The target is the bacterial PTS system glucose-specific EIIA component.

Target sequence: MSETLILKAPVSGVVYPLERVPDPVFAQKLVGDGLSVDPTDSCLRAPCAGEVIHVHPASHALTLRTAEGVEVLMHIGIDTVSMKGAGFTPRVKAGDRVETGAPLIDFDLDAVATQAKSLLTQIIITSL

Starting nanobody, numbered sequentially along the chain: QVQLQESGGGLVQAGGSLRLSCAASGGTFSNYNAGWFRQAPGKEREFVAASKKSGGSTYYADSVRGRFTISRDNAKNTVYLEMNSLKPEDTAVYYCAAVRISPDSEFYIELKFFWGQGTQVTVSS

This is the structural model for those sequences.
């Protein structure tokens, strides 16, 4: 039995190789494989259908579980936990079901660009 | 296309151990990421353990870390899940998967799954 799952980039922008992200946890794939995007918009959107299983208390990161059981981490920016939720507005909560493209987190792109180490936004498969 | 067959499931008492096997045919497991997933009645399928194709990195769900071990035997084209200190909440159908991840091209990542048929594990209290 075979099937295909497509994970779309969760923000508009320019795809960036994960290995070049300025955080060794992401660049060395310690959390998992994936890609990064240098965003041109300010809304993190669902890469696929699934269930939101965790929204970080600082609202900069979210984990989605797909029907196949795959866990996908989306992490806006680098060192954005240090903003303590400023500039991030979750549109969903744990337990919510979403379709591809559904808004997940609105973020203040200018605030992240000014205050965080990087805008580079990761989509990571944490379970494979 | 690769085809997977699980074996080794069964009934076991809490605290006991089982070893699941996943044999591949029609393809070579070393060309794929390997995964174990499980689904309990009334619940969604959840990740259990994974072994990356490239270098033997392993990953575990928090609920099984320290108790379960995934391993590969490339000579037998087989992936294993050794389950120790089993609990009633481990009761589920366990599915083996071979997964190709293609983070190629524009703005998407493609995961292609080849699933086994599943093997039942029941842990009695």
């Amino acid at each position: 039995m075979s099937e295909t799952l497509i994970l779309k980039a969760p923000v508009s922008g320019v795809v960036y190789p994960l290995e070049r992200v300025p955080d060794p946890v992401f660049a060395q794939k310690l959390v998992g494989d994936g890609l990064s995007v240098d965003p041109t918009d300010s809304c993190l959107r669902a890469p696929c259908a699934g269930e939101v299983i965790h929204v970080h208390p600082a609202s900069h990161a979210l984990t989605l579980r797909t029907a196949e059981g795959v866990e996908v981490l989306m992490h806006i920016g680098i060192d954005t936990v240090s903003m303590k939720g400023a500039g991030f507005t979750p549109r969903v909560k744990a337990g919510d079901r979403v379709e591809t493209g559904a808004p997940l987190i609105d973020f203040d792109l200018d605030a992240v660009a000014t205050q965080a180490k990087s805008l580079l936004t990761q989509i990571i498969i944490t379970s494979l | 296309q690769v085809q997977l067959q699980e074996s080794g499931g069964g009934l076991v008492q809490a605290g006991g151990s089982l070893r699941l096997s996943c044999a591949a045919s029609g393809g070579t497991f070393s060309n794929y990421n390997a995964g174990w997933f499980r689904q309990a009645p009334g619940k969604e399928r959840e990740f259990v353990a994974a072994s990356k194709k490239s270098g033997g990195s392993t990953y575990y769900a928090d609920s099984v870390r320290g108790r379960f071990t995934i391993s590969r035997d490339n000579a037998k084209n087989t992936v294993y899940l050794e389950m120790n200190s089993l609990k009633p909440e481990d009761t589920a159908v366990y599915y083996c998967a071979a997964v190709r991840i293609s983070p190629d091209s524009e703005f998407y990542i493609e995961l292609k799954f080849f699933w086994g048929q599943g093997t039942q594990v029941t842990v009695s209290s």

All structures and binding effects here are computed predictions, and experiments might show otherwise.

Together, the Ala50Val, Lys52Glu and Glu106Lys replacements severely compromise predicted affinity relative to the starting design, the initial baseline. In CDR2, Val50 still rests against target Leu128, but Glu52 loses the hydrogen bond that lysine donates to the Leu128 backbone. A carboxylate cannot act as that donor, which may contribute to the loss. CDR3 position 106 stays peripheral.

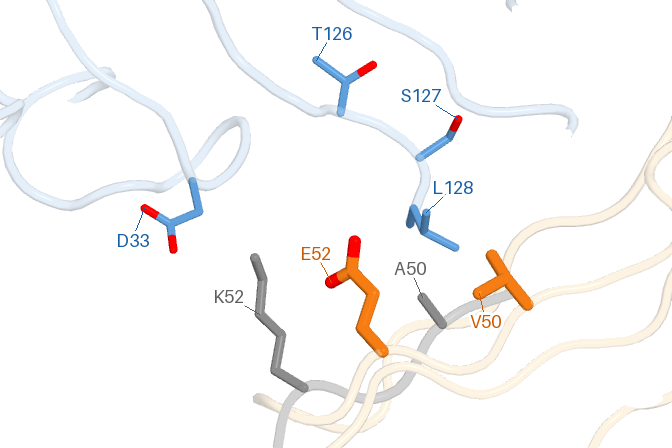
Lys52Glu and Ala50Val near target Asp33 and Leu128, with old side chains gray, new ones orange and target residues blue. Throughout, dashed lines are the polar contacts of just the one model drawn; the text goes by what most predictions agree on, which may be fewer bonds.

For Lys52Tyr, Tyr108Met and Glu110Gln, predicted affinity is greatly compromised. In the baseline, Lys52 bonds to target Leu128, while CDR3 residues Tyr108 and Glu110 cover target Ile6. The variant cannot be placed reliably on the target, so the fate of these contacts is unknown.

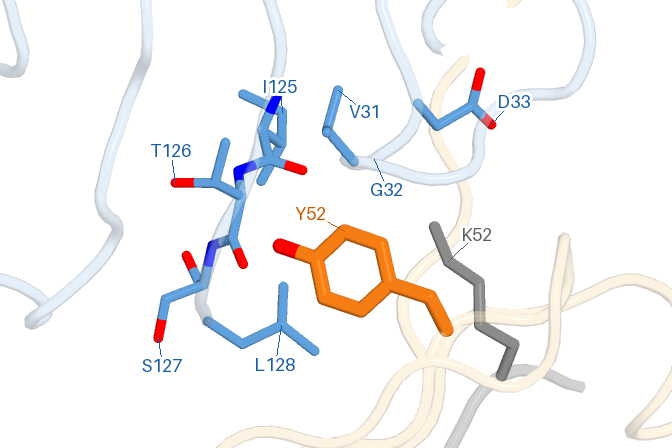
Lys52Tyr near target Asp33, Thr126 and Leu128.

When Tyr108Phe, Ile109Met and Phe113Val enter CDR3, modelled affinity falls sharply. Baseline Ile109 and Phe113 pair with the backbone of target strand residues Leu7 and Glu3, and the Phe113 ring meets target Leu5, Val70 and Leu128. Valine may underfill this hydrophobic site, but no dependable structure confirms it.

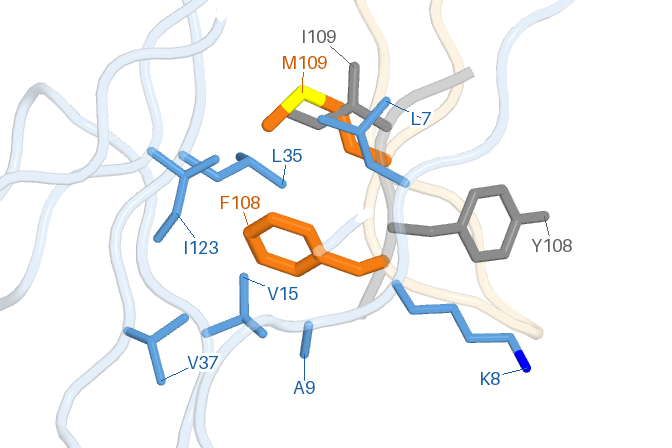
Ile109Met and Tyr108Phe near target Leu7, Lys8 and Leu35.

The variant with Leu111Trp, Lys112Asn and Phe114Leu is predicted to bind more loosely than the baseline. In CDR3, Leu111 pairs with the backbone of target Leu5, whereas Trp111 pairs with target Leu7 and reaches Leu35 and Ile123. Asn112 meets target Thr4, and Leu114 leaves target Ser2. The binder shifts and loses its backbone bond to target Ala9, possibly because the indole is too large for the leucine site.

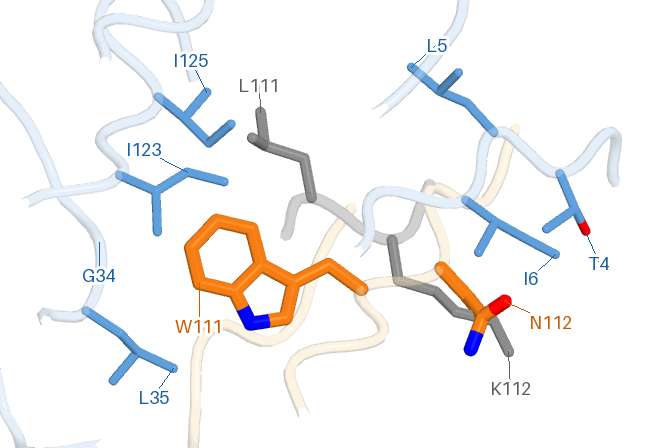
Leu111Trp and Lys112Asn near target Thr4, Leu35 and Ile125, with the old binder laid onto the new pose.

With Tyr108His, Ile109Phe and Phe113Trp, computed binding is much weaker than that of the baseline. Two strand-pairing residues grow, including Ile109, which lies against target Gly34 and Leu35. Crowding is plausible, although the new contacts are unresolved.

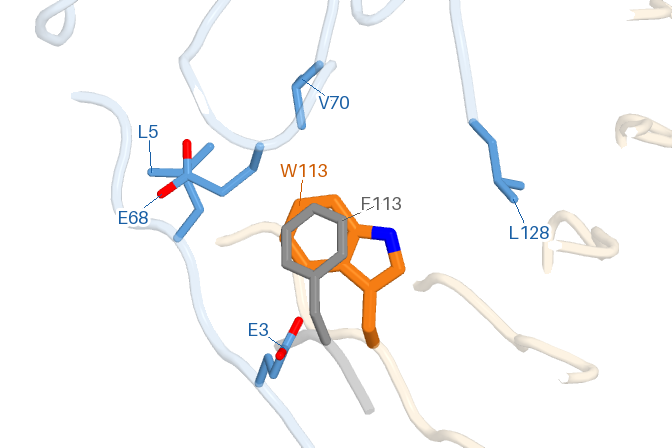
Phe113Trp near target Leu5, Glu68 and Val70.

On introducing Tyr59Phe, Glu106Ala and Leu111Asn, predicted binding suffers heavily. Binder Tyr59 and Glu106 only graze the target, whereas Leu111 sits among target Leu7, Val70 and Ile125. A polar amide in that hydrophobic patch is the likeliest cause, but the replacement is not isolated and the bound arrangement is uncertain.

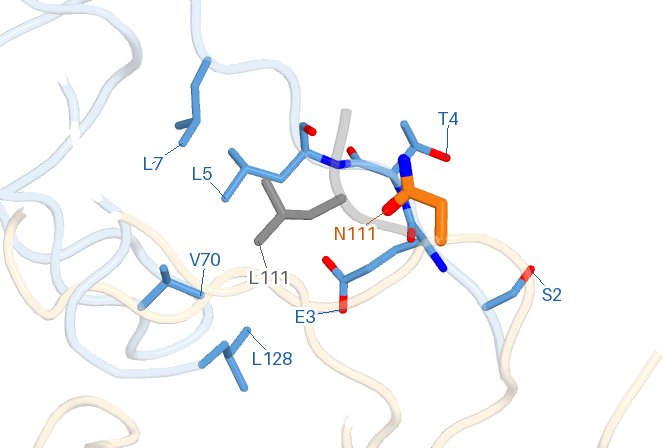
Leu111Asn near target Leu5, Leu7 and Val70, with the variant laid onto the earlier design's pose.

The Tyr59Trp, Phe107His and Tyr108Leu replacements leave predicted affinity about the same and are not retained. In CDR2, Trp59 gains a hydrogen bond to the target Thr126 backbone. His107 gives up the backbone bond to target Ala9 and moves to Ile6 and Lys8, while Leu108 pairs with target Leu7 and contacts Val15, Leu35 and Ile123. Gains and losses may cancel.

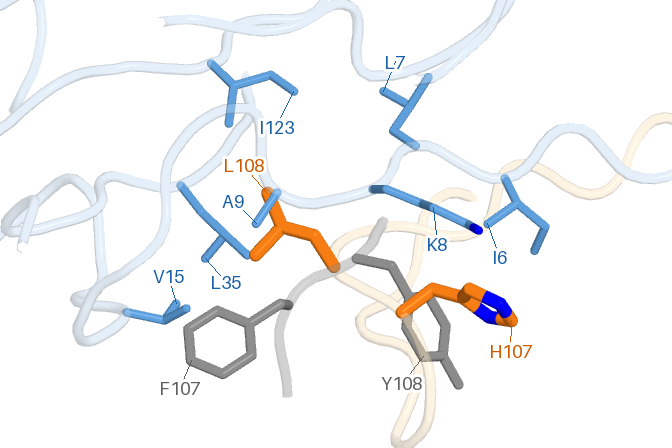
Tyr108Leu and Phe107His near target Ile6, Lys8 and Val15.

For Ile101Lys, Glu106Val and Ile109Met, all in CDR3, modelled affinity is strongly reduced. Lys101 trades hydrophobic contact with target Ile125 for a hydrogen bond to the Gly34 backbone, and Val106 makes no lasting contact. Met109 keeps its strand pairing, but binder Leu111 loses target Leu7 and Val70. Disturbed hydrophobic packing may outweigh the new bond.

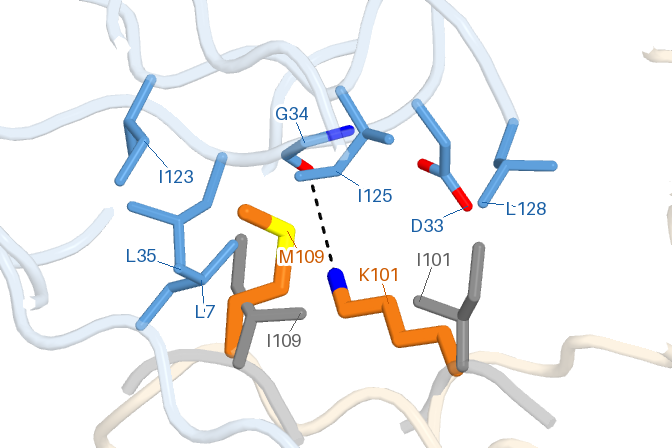
Ile109Met and Ile101Lys near target Leu7, Gly34 and Ile125.

When the binder carries Glu106Leu, Leu111Arg and Phe114Arg, expected affinity drops steeply. No trustworthy complex emerges. The baseline suggests that Arg111 would bury a charge among target Leu7, Val70 and Ile125, while Arg114 replaces a ring that rests on target Ser2.

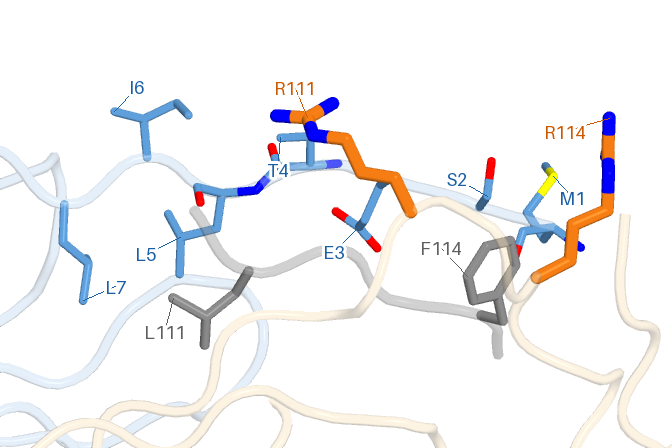
Leu111Arg and Phe114Arg along target Met1 to Leu7, with the variant laid onto the earlier design's pose.

The variant with Ala50Leu, Lys52Val and Phe113Leu is predicted to bind far more loosely than the baseline. All three original residues contact target Leu128, and none of their replacements does. Val52 lies against target Lys29 and Gly32, while Leu113 keeps its backbone bond to target Glu3. Releasing Leu128 may be costly, though the salt bridge from framework Glu44 to target Arg97 also disappears.

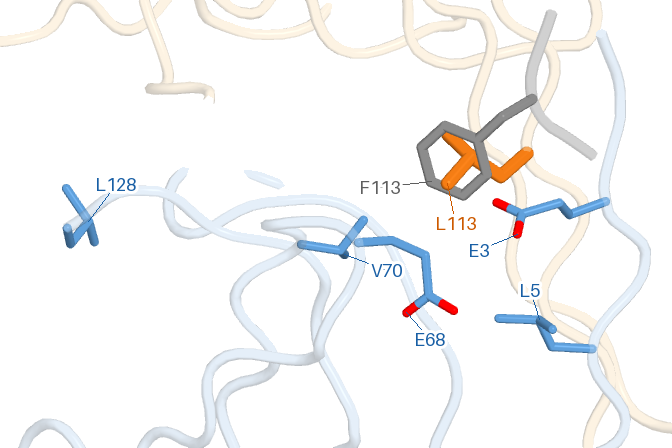
Phe113Leu near target Glu3, Val70 and Leu128.

With Tyr108Trp, Leu111Ile and Phe113Ser, computed binding is far weaker than that of the baseline. Binder Leu111 and Phe113 both adjoin target Val70, where altered branching and a small polar serine could spoil the fit. Without a reliable bound structure, this remains an inference.

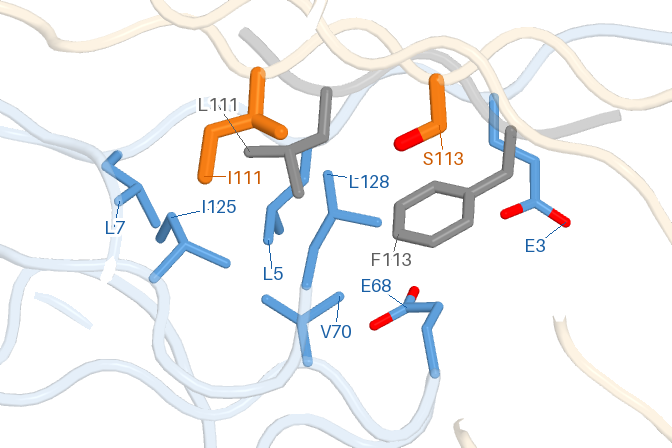
Leu111Ile and Phe113Ser near target Leu5, Leu7 and Val70.

With Phe107Gly alone, predicted binding improves, and this variant becomes the baseline. Glycine gives up ring contacts with target Ala9, Gly13 and Val15 but keeps the backbone bond to Ala9. Elsewhere in CDR3, Pro103 now meets target Gly34 and Leu35, and Ile101 reaches target Asp33. Less bulk or greater backbone freedom probably lets the loop settle closer.

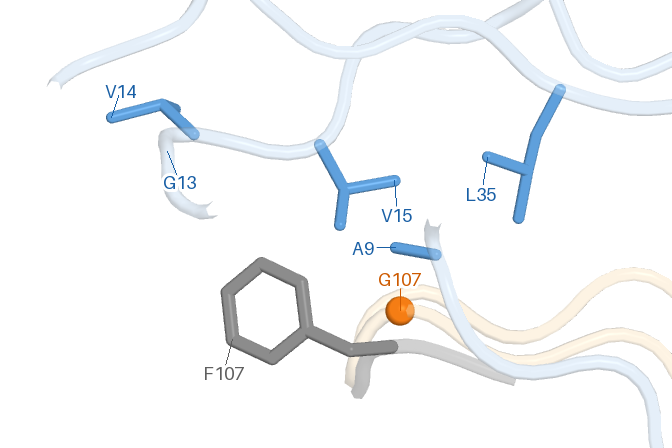
Phe107Gly near target Ala9, Gly13 and Val15.

The Lys52Arg, Asp104Asn and Ser105Tyr replacements boost predicted affinity, and all are carried forward. Lys52 only rests against target Leu128 in the baseline, whereas Arg52 hydrogen-bonds to the backbones of target Thr126 and Leu128. In CDR3, Tyr105 reaches target Pro17, while Asn104 stays marginal. The guanidinium donors and the aromatic contact with proline may both help.

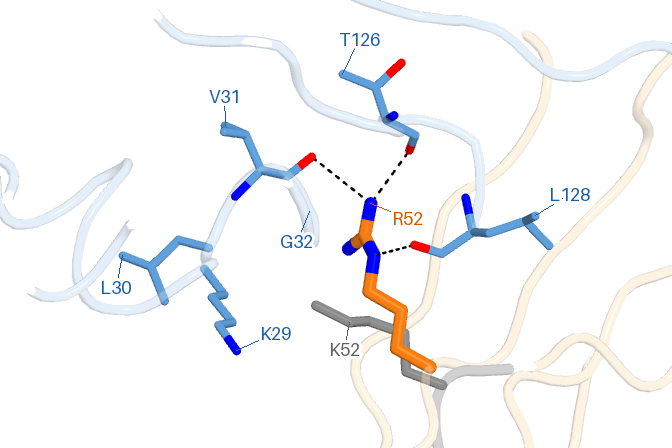
Lys52Arg near target Val31, Thr126 and Leu128.

For Tyr108Glu, modelled affinity is essentially unaltered, so tyrosine stays. Glutamate preserves contact with target Ile6 and adds a salt bridge to target Lys8. The cost of desolvating the charges may offset their attraction.

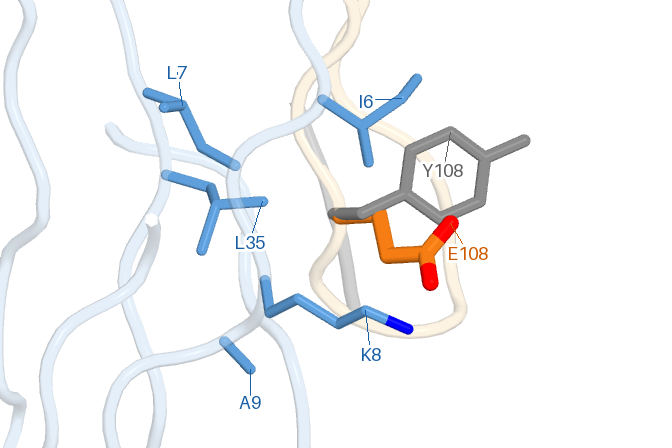
Tyr108Glu near target Ile6 and Lys8.

When Leu111Pro is introduced, predicted affinity falls drastically, and no well-defined complex remains. Proline lacks the amide hydrogen used in strand pairing and has less reach than leucine. It probably disrupts both the pairing with target Leu5 and the packing against target Leu7, Val70 and Ile125.

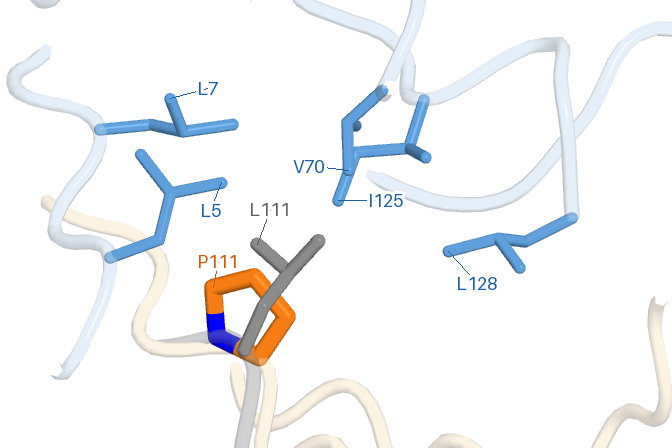
Leu111Pro near target Leu5, Leu7 and Ile125.

The Ser54Ile variant is predicted to bind on par with the baseline and is not kept. Ser54 in CDR2 has no stable partner, and isoleucine merely brushes target Lys29, apparently burying too little surface to matter.

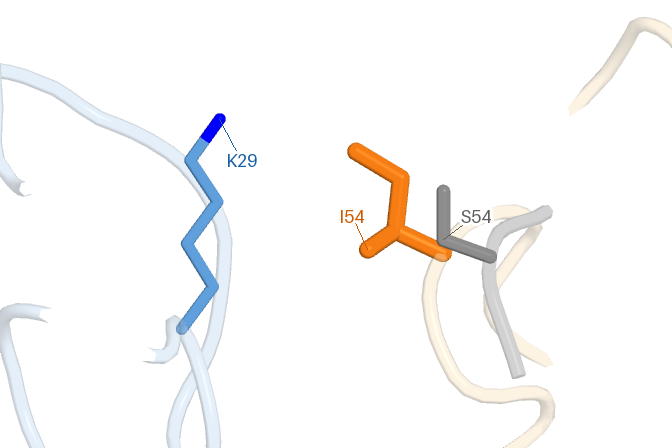
Ser54Ile near target Lys29.

With Asn33Asp, Gly55Asn and Glu106Ile, computed binding is stronger than that of the baseline, and all three are retained. The new residues, one in each CDR, only skim the target: Asp33 at Leu128, Asn55 at Lys29 and Leu30, and Ile106 at Val15. Framework Arg45 gains a salt bridge to target Glu3 and framework Phe47 moves onto target Leu128, while other contacts lapse. Direct contacts do not explain the gain.

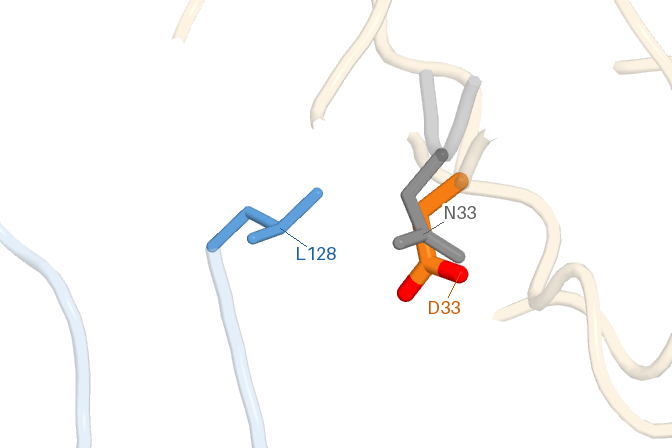
Asn33Asp near target Leu128.

On introducing Arg52Lys, Tyr59Phe and Ile109Val, predicted binding suffers. Lys52 still bonds to the target backbone but leaves target Val31. Phe59 loses the hydrogen bond that tyrosine makes to target Leu128, and the shorter Val109 keeps its strand pairing but no longer reaches target Ile123. Binder Arg45 also loses its salt bridge, and any of these changes could contribute.

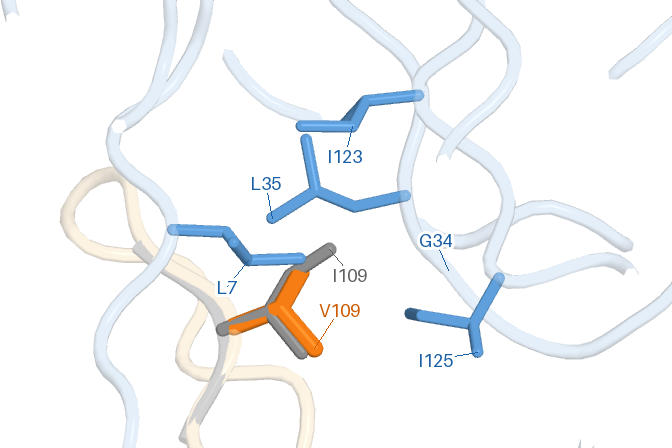
Ile109Val near target Leu7, Leu35 and Ile123.

The best design combines Asn33Asp, Lys52Arg, Gly55Asn, Asp104Asn, Ser105Tyr, Glu106Ile and Phe107Gly, and is predicted to bind far better than the starting nanobody.

Final sequence: QVQLQESGGGLVQAGGSLRLSCAASGGTFSNYDAGWFRQAPGKEREFVAASRKSNGSTYYADSVRGRFTISRDNAKNTVYLEMNSLKPEDTAVYYCAAVRISPNYIGYIELKFFWGQGTQVTVSS

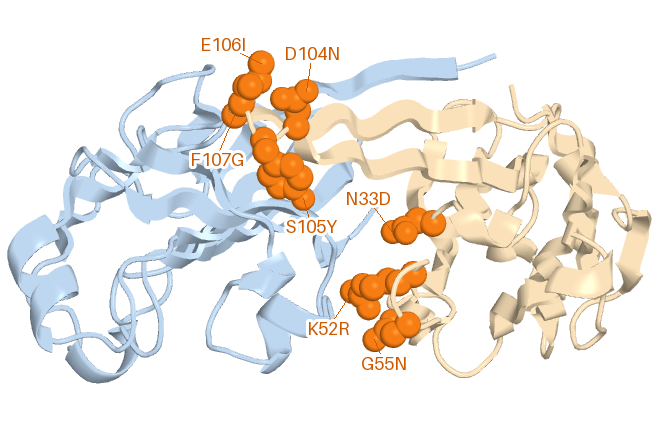
The final complex, with the target pale blue, the binder pale orange and side chains that differ from the start as orange spheres.

The predictions favor a binder that runs along the target's N-terminal strand, with backbone bonds from Gly107, Ile109, Leu111, Phe113 and Trp115 to target Ala9, Leu7, Leu5, Glu3 and Met1, respectively. Medium-sized aliphatic side chains at 109 and 111 and phenylalanine at 113 suit the adjoining hydrophobic surface, although 109 and 113 are varied only alongside other positions. Glycine is preferred to phenylalanine at 107, the only gain traced to a single replacement. Combined variants also support tyrosine at 105 against target Pro17, and arginine at 52 and tyrosine at 59 bonding to the backbone of target Thr126 and Leu128.

A salt bridge from binder position 108 or a larger hydrophobic residue at 54 brings no predicted benefit. The predictions argue against proline at 111 and, less directly, against polar, charged or bulky residues there, lysine at 101, and side chains at 52 that cannot donate a hydrogen bond.